The target is a ClpS core domain-containing adaptor protein from a marine metagenome: MEIVIETPQIQDPKRHVKVRPKIKKPNLFAVILVNDNFTTMEFVIYILKTIFEKSDEEAMAIMLNVHQKGKGTAGVYPFQIAEQKAYETKMAAQANEYPLQVELDEIDT

The starting design is a 93-residue minibinder: SSIEFLNFIVNVLLFLIEEVENPEEREEKKKRVEDAADEIDEDNIEEILKIFKKIFKELFKEVFGGLDEEEAEKEAEKFFELMLKVKEKKKNQ

Here is the predicted structure of the unmutated complex.
């Protein structure tokens, strides 16, 4: 959070008026796992539990969405965190020779 | 324990049901899961399990790509076995 104070106080000998800027909340991004025919269900669960810190239960549910619907949301985060987690997922998949694809979708607020 | 596994299934079902697009269907399924979960007892484990398996089959048919009856049953059984495997891993250590 940054508080921007535009107070060139040297220009005007006046009462200091507190201005509270309207801080726009950062948009969130969904990290989307995309199904393929080679990445195993067990690997997807592993990724969800480790990188995305999901419980066994939620990891199972997300993995099923990936398998059955073609895509599933692994988590929702501010952009910088979503990008880091997508990168970690791509690297883990590459290290295990899986073609798992990861997308970022901006969530409208 | 068997009750612990049923609670695991409850949580999985609740997560999956959030993916149901129709709000009325989503609430109907959620209510059925929650009502069954409130009734979990050592004496009715099999009855509760039948309710959960029926809801899984409905999800596979209605939500996940319009599977026919045989496909939905097969996928539900496969997923159920995976849930058992996931829960069983800690006990083998």
């Amino acid at each position: 959070m940054e508080i921007v104070i535009e107070t060139p106080q040297i220009q005007d000998p006046k009462r200091h008026v507190k201005v509270r800027p309207k801080i726009k909340k950062p948009n969130l991004f969904a990290v989307i796992l995309v199904n393929d025919n080679f990445t195993t269900m067990e690997f997807v669960i592993y990724i969800l539990k480790t990188i995305f810190e999901k419980s066994d239960e939620e990891a199972m549910a997300i993995m099923l969405n990936v398998h059955q619907k073609g895509k599933g949301t692994a988590g929702v985060y501010p952009f910088q965190i979503a990008e880091q987690k997508a990168y970690e997922t791509k690297m883990a998949a590459q290290a295990n020779e899986y073609p798992l694809q990861v997308e970022l979708d901006e969530i409208d607020t | 324990s068997s009750i612990e596994f049923l609670n695991f299934i409850v949580n999985v079902l609740l997560f999956l049901i959030e993916e149901v697009e129709n709000p009325e269907e989503r609430e109907e399924k959620k209510k059925r899961v929650e009502d069954a979960a409130d009734e979990i007892d050592e004496d009715n484990i099999e009855e509760i399990l039948k309710i959960f398996k029926k809801i899984f089959k409905e999800l596979f048919k209605e939500v996940f790509g319009g599977l026919d009856e045989e496909e939905a049953e097969k996928e539900a059984e496969k997923f159920f076995e995976l849930m058992l495997k996931v829960k069983e891993k800690k006990k083998n250590q």

The site is a helical surface where the target's hydrophobic M41, I45, M60, A61, M63 and L64 lie among the acidic E42, D56, E57 and E58 and the polar or basic N65, H67, Q68 and K69. The binder meets it with helices 1, 3 and 4 and a loop. All structures and binding outcomes here are computed, not measured. Each step makes one mutation in the incumbent, the best design so far.

Q: Binder V12, in helix 1, rests against target E57 and M60. What would you expect V12R to do to binding?

A: Weaken it greatly, the prediction says. The variant has no reliable docked position, so we can only infer that a long, charged arginine fits poorly where a compact valine meets methionine.

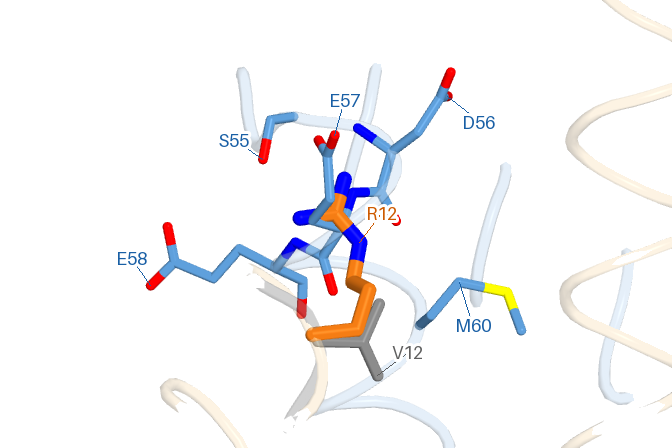
V12R laid onto the earlier pose near target D56, E57 and M60, with the old side chain gray, the new one orange and target residues blue. In every panel, a dashed line is a polar contact in that particular model; only those that persist from model to model count as bonds in the text.

Q: V12H replaces that same valine, beside target E57 and M60. Does this variant bind more tightly than the incumbent?

A: No, it is predicted to bind far less tightly. Again the modelled complex is uncertain. Histidine is probably too bulky or too polar for this spot.

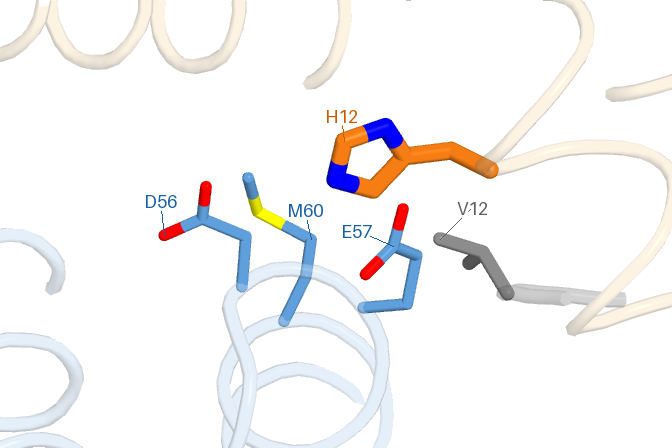
V12H with target D56, E57 and M60.

Q: Binder F8, in helix 1, lies against target D56 and E57. Imagine a version that differs only by F8K. How would its affinity compare?

A: Predicted affinity is far lower, and no trustworthy pose emerges. Lysine might seem a natural partner for two acidic residues, but the ring's broad surface apparently supplies packing that a charge cannot replace.

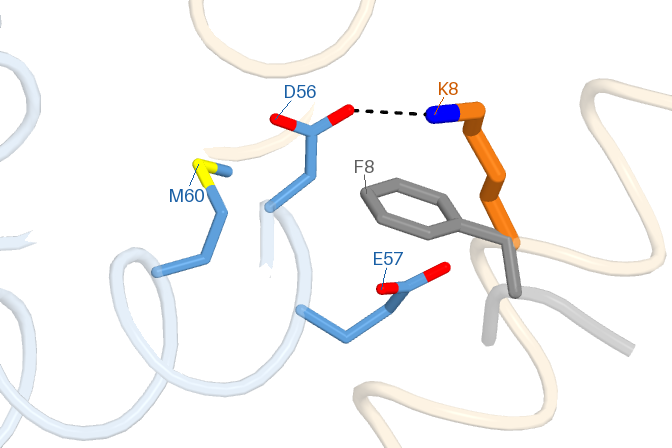
F8K with target D56, E57 and M60.

Q: Binder F64, in the loop, touches target L64, Q68 and K69. Would ordering F64Y give us a better binder?

A: Yes, by prediction, and it becomes the incumbent. Tyrosine keeps those contacts and adds a hydrogen bond to target N65, as does binder E19. A ring with a polar tip plausibly suits this partly polar stretch of the target.

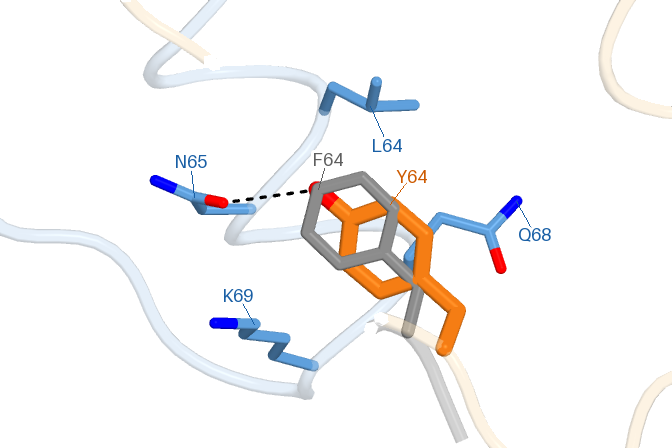
F64Y with target L64, N65, Q68 and K69.

Q: Binder E75, in helix 4, now hydrogen-bonds to target H67 and Q68. What, if anything, should E75M do to binding?

A: It is predicted to strengthen it, so E75M joins F64Y in the incumbent. Methionine only grazes those two residues, both hydrogen bonds to target N65 disappear, and binder K87 gains a salt bridge to target D56. These mixed changes do not clearly explain the gain.

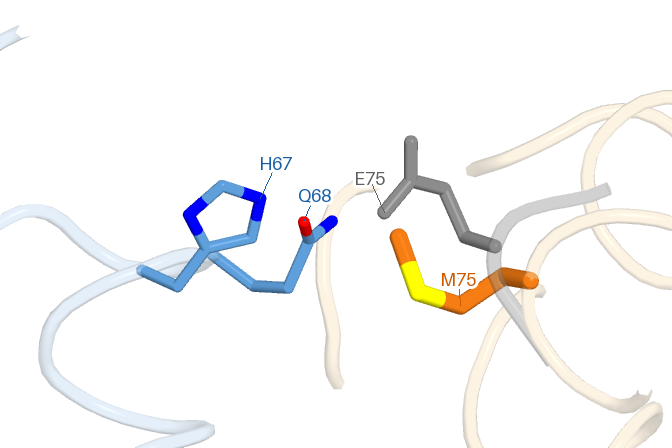
E75M with target H67 and Q68.

Q: Binder E19, in helix 1, now forms a salt bridge with target K69. Does the E19Q variant bind more tightly than the incumbent?

A: No, far less tightly in the model. Glutamine hydrogen-bonds to target N65 instead, and binder V86 reaches target I45. Since glutamine is about the size of glutamate, the missing negative charge is the likely cause.

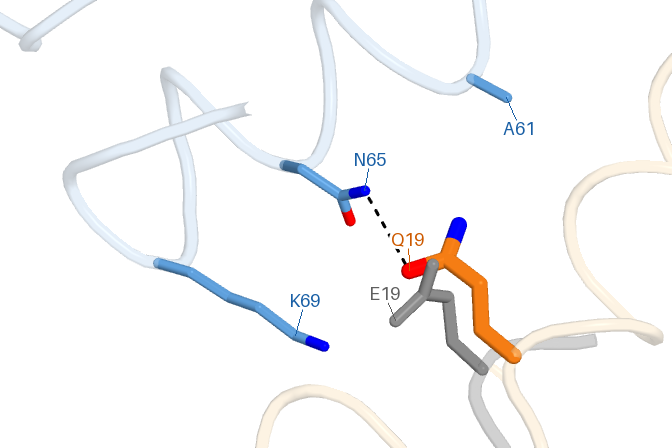
E19Q with target A61, N65 and K69.

Q: Binder Y64 sits against target L64, Q68 and K69, with a backbone hydrogen bond to Q68. Suppose we change only this residue, by the reversal Y64F. How would affinity compare?

A: Computed affinity is far lower. Phenylalanine keeps all those contacts, while binder K87 loses its bridge to target D56 and binder V86 gains target I45. The hydroxyl seems to matter even though the incumbent lacks its bond to target N65, and the local contacts do not show why.

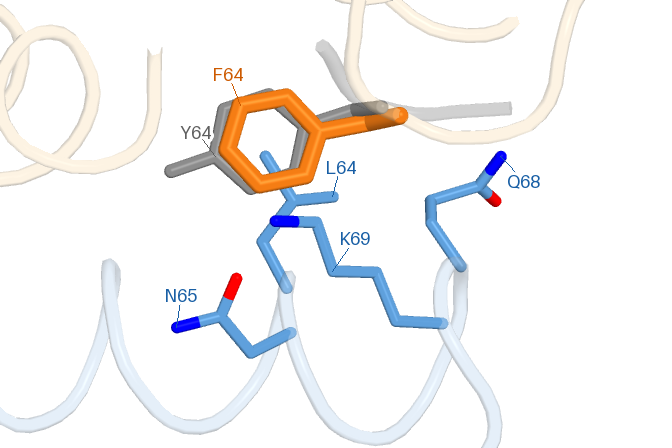
Y64F with target L64, N65, Q68 and K69.

Q: Binder N11, in helix 1, leans on target E57. Would N11K give us a better binder than we have?

A: No, the prediction is an equivalent one, and the incumbent stays. Lysine touches target E57 without forming a salt bridge, and binder V86 picks up target I45. Placing opposite charges near each other evidently need not help.

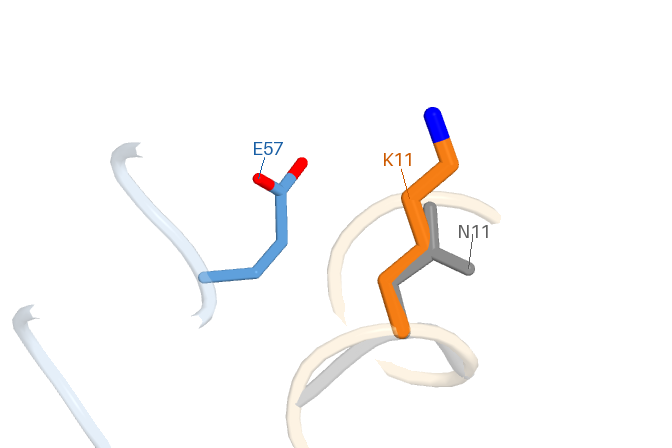
N11K with target E57.

Q: Return to binder E19 and its salt bridge with target K69. What do you expect E19T to do to binding strength?

A: The model has it falling sharply. Threonine only brushes target N65 and K69, and although binder Y64 regains its hydrogen bond to N65, a short, neutral side chain presumably cannot stand in for the charge pair.

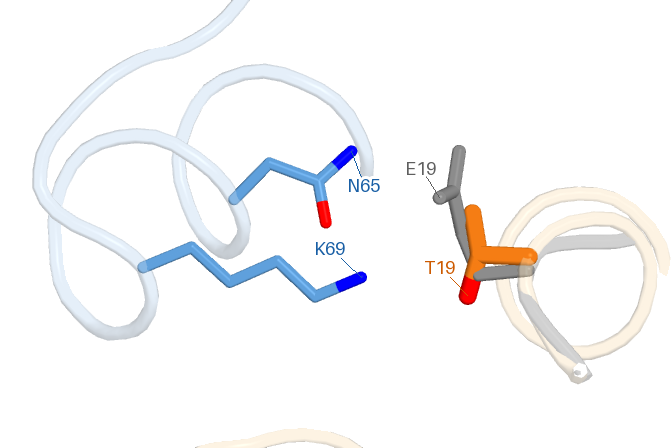
E19T with target N65 and K69.

Q: Binder K85, in helix 4, makes a salt bridge with target E42. Does K85Y tighten binding?

A: No, predicted binding is about as tight as before, so lysine stays. Tyrosine lies against target E42, while binder M75 and V86 gain contacts with target M41 and I45, respectively. Either this bridge contributes little or the new packing offsets its loss.

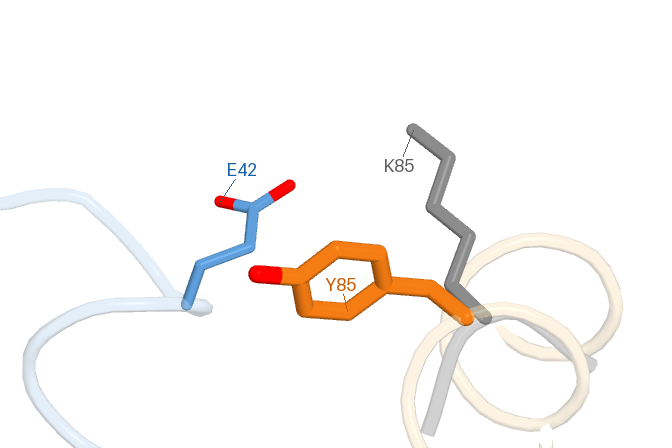
K85Y with target E42.

Q: Binder L82, in helix 4, nestles among target M41, E42, I45 and M60. Picture the incumbent with L82F alone. Where would its affinity stand?

A: Lower, by prediction. Phenylalanine keeps those neighbours and adds target M63. Binder E19 and Y64 engage target N65, but binder K87 loses its bridge to target D56. The larger ring may shift how the helix sits, so touching more need not mean fitting better.

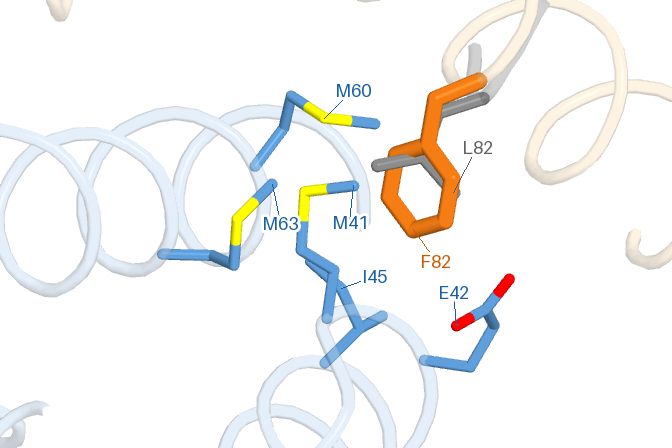
L82F with target M41, E42, I45, M60 and M63.

Q: Binder V12 still contacts target E57 and M60. Would ordering V12N get us a better binder?

A: No, a far worse one is predicted. Asparagine hardly reaches either residue, binder F15 and L16 lose target A61, and binder E19 loses its bridge to target K69. New polar links from binder N11, Y64 and K78 to target E57, N65 and E42, respectively, do not compensate. Asparagine is close to valine in size, so alongside arginine and histidine it suggests that this position needs hydrophobic character.

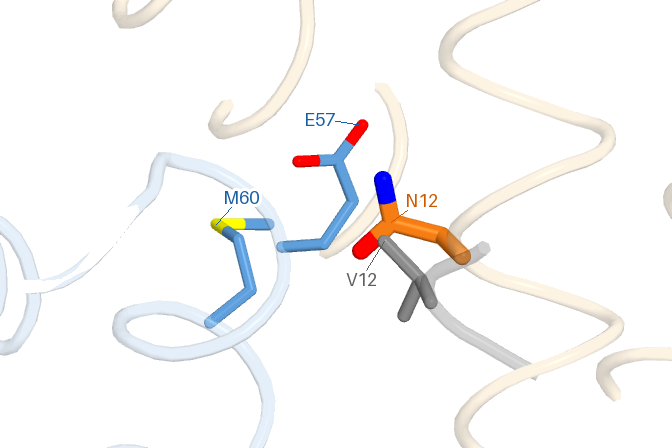
V12N with target E57 and M60.

Q: E19S puts serine in place of the binder glutamate that pairs with target K69. What effect on binding would you expect?

A: The computed effect is a weakening. Serine makes only glancing contact with target N65 and K69, while binder Y64 settles against N65. The lost salt bridge is again the likely cost, though it is unclear why serine suffers less than glutamine or threonine.

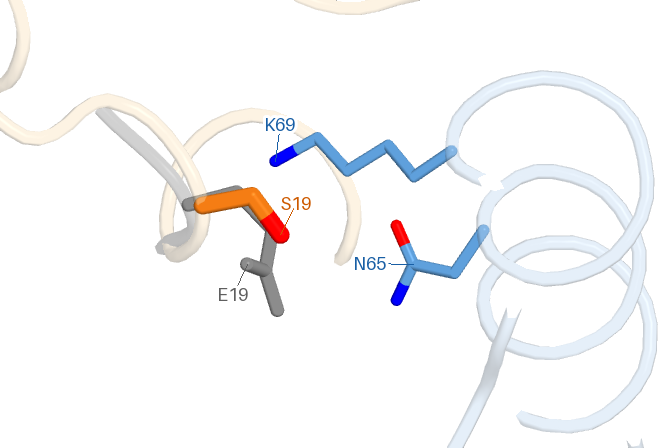
E19S with target N65 and K69.

Q: Take that same partner of target K69 and make E19K. Does this variant hold the target more tightly than the incumbent?

A: No, it is modelled as holding far less tightly. The new lysine finds no lasting contact with the target and is probably repelled by target K69. Every replacement tried here removes the negative charge, and every one fares worse.

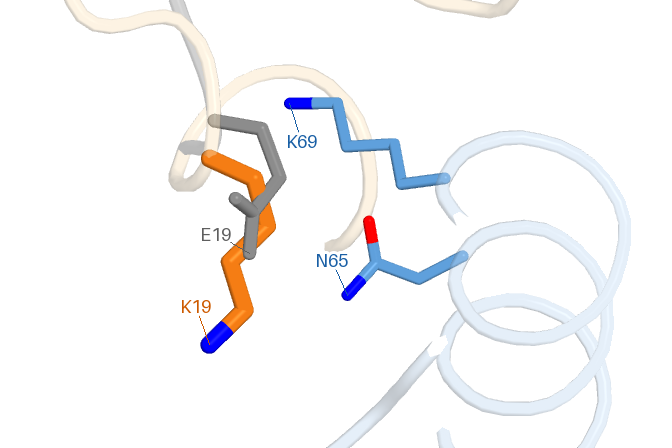
E19K with target N65 and K69.

Q: Binder Y64 touches target L64, Q68 and K69 and has its backbone hydrogen bond to Q68. Imagine Y64N as the only difference. How would affinity compare?

A: Predicted affinity is lower. Asparagine hydrogen-bonds to target Q68 but gives up the ring's packing. Binder F60 and V63 gain target Q68 and K69, respectively, binder F79 trades target M60 for M41, and binder K87 loses target D56. The penalty is smaller than for phenylalanine, which hints that both polarity and a ring are useful here. Tyrosine offers both.

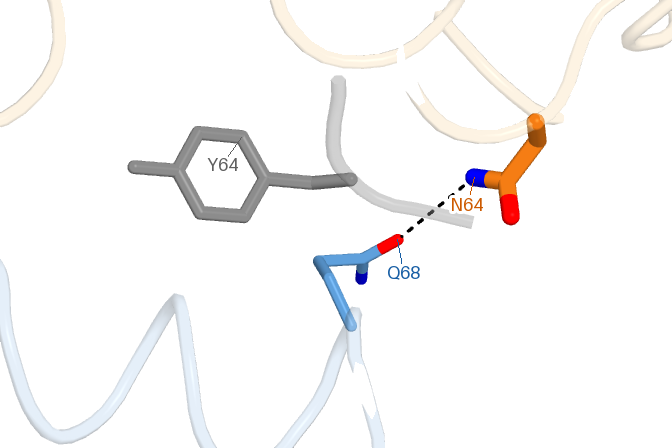
Y64N with target Q68, the old binder laid onto the new pose.

Q: Binder N11 touches only target E57. Would choosing N11A give us a better binder?

A: No, a comparable one in the prediction, and the incumbent stands. Alanine still contacts target E57. With asparagine, lysine and alanine faring alike, this side chain probably contributes little.

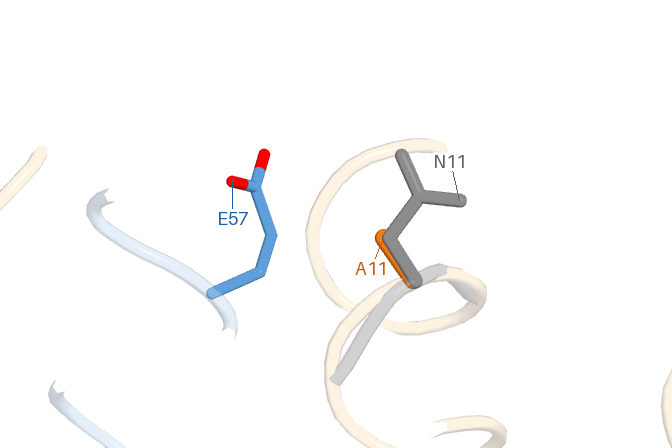
N11A with target E57.

Q: Binder M83, in helix 4, presses against target M60. What would M83I do to binding, if anything?

A: It is expected to weaken it greatly. Isoleucine scarcely meets target M60, binder Y64 loses target L64, and binder K87 loses target D56, although binder F60 gains target Q68 and binder Y64 bonds to target N65. Isoleucine is hydrophobic too, but being shorter and branched, it probably lacks methionine's flexible reach.

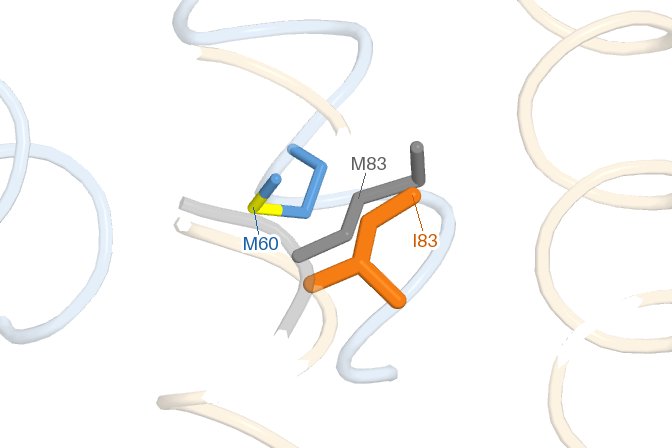
M83I with target M60.

Q: Binder F15, in helix 1, lies across target E57, E58 and A61. Does the F15L variant bind more tightly than the incumbent?

A: Yes, it is predicted to bind more tightly, and it becomes the incumbent. Leucine keeps the same partners, while binder M75 gains target M41 and binder V86 gains target I45. The smaller side chain may let the binder seat better, but those two contacts also appear with K85Y without benefit, so they are not a full explanation.

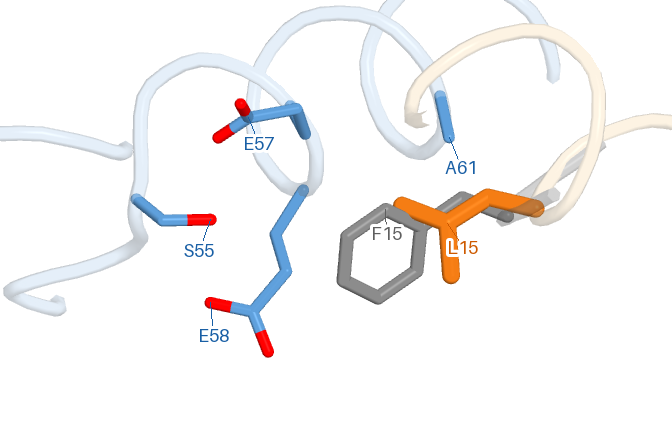
F15L with target S55, E57, E58 and A61.

The best design overall carries F15L, F64Y and E75M. It is predicted to be far better than the start, with a confidently modelled interface, and its sequence is: SSIEFLNFIVNVLLLLIEEVENPEEREEKKKRVEDAADEIDEDNIEEILKIFKKIFKELFKEVYGGLDEEEAEKMAEKFFELMLKVKEKKKNQ

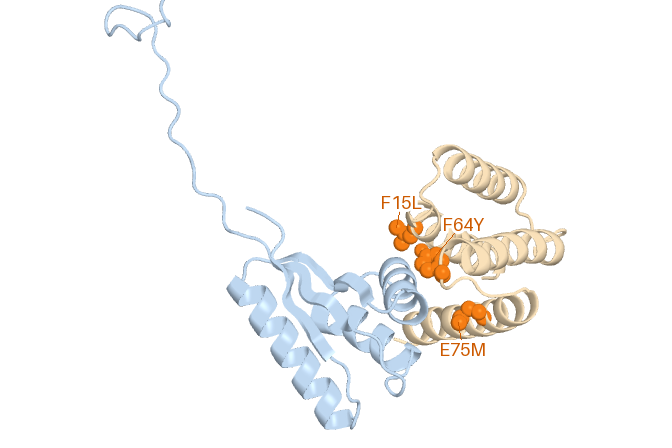
The whole final complex, with the target pale blue, the binder pale orange and the side chains changed by F15L, F64Y and E75M as orange spheres.

So what does this target want? The predictions favor hydrophobic cover for target M41, I45, M60, A61, M63 and L64, supplied by binder residues that include the untested L16, F60, F79 and V86. Fit matters within that cover: the binder does best with compact valine at 12, leucine rather than phenylalanine at 15 and 82, and methionine at 75 and 83. Around it, the predictions favor phenylalanine at binder position 8 against target D56 and E57, glutamate at 19 to pair with target K69, and tyrosine at 64 against target L64, Q68 and K69. Binder positions 11 and 85 tolerate the replacements tried. The predictions argue against polar or charged residues at binder position 12, lysine at 8, losing the negative charge at 19, giving up the hydroxyl or ring at 64, a bulkier residue at 82, and a shorter, branched one at 83.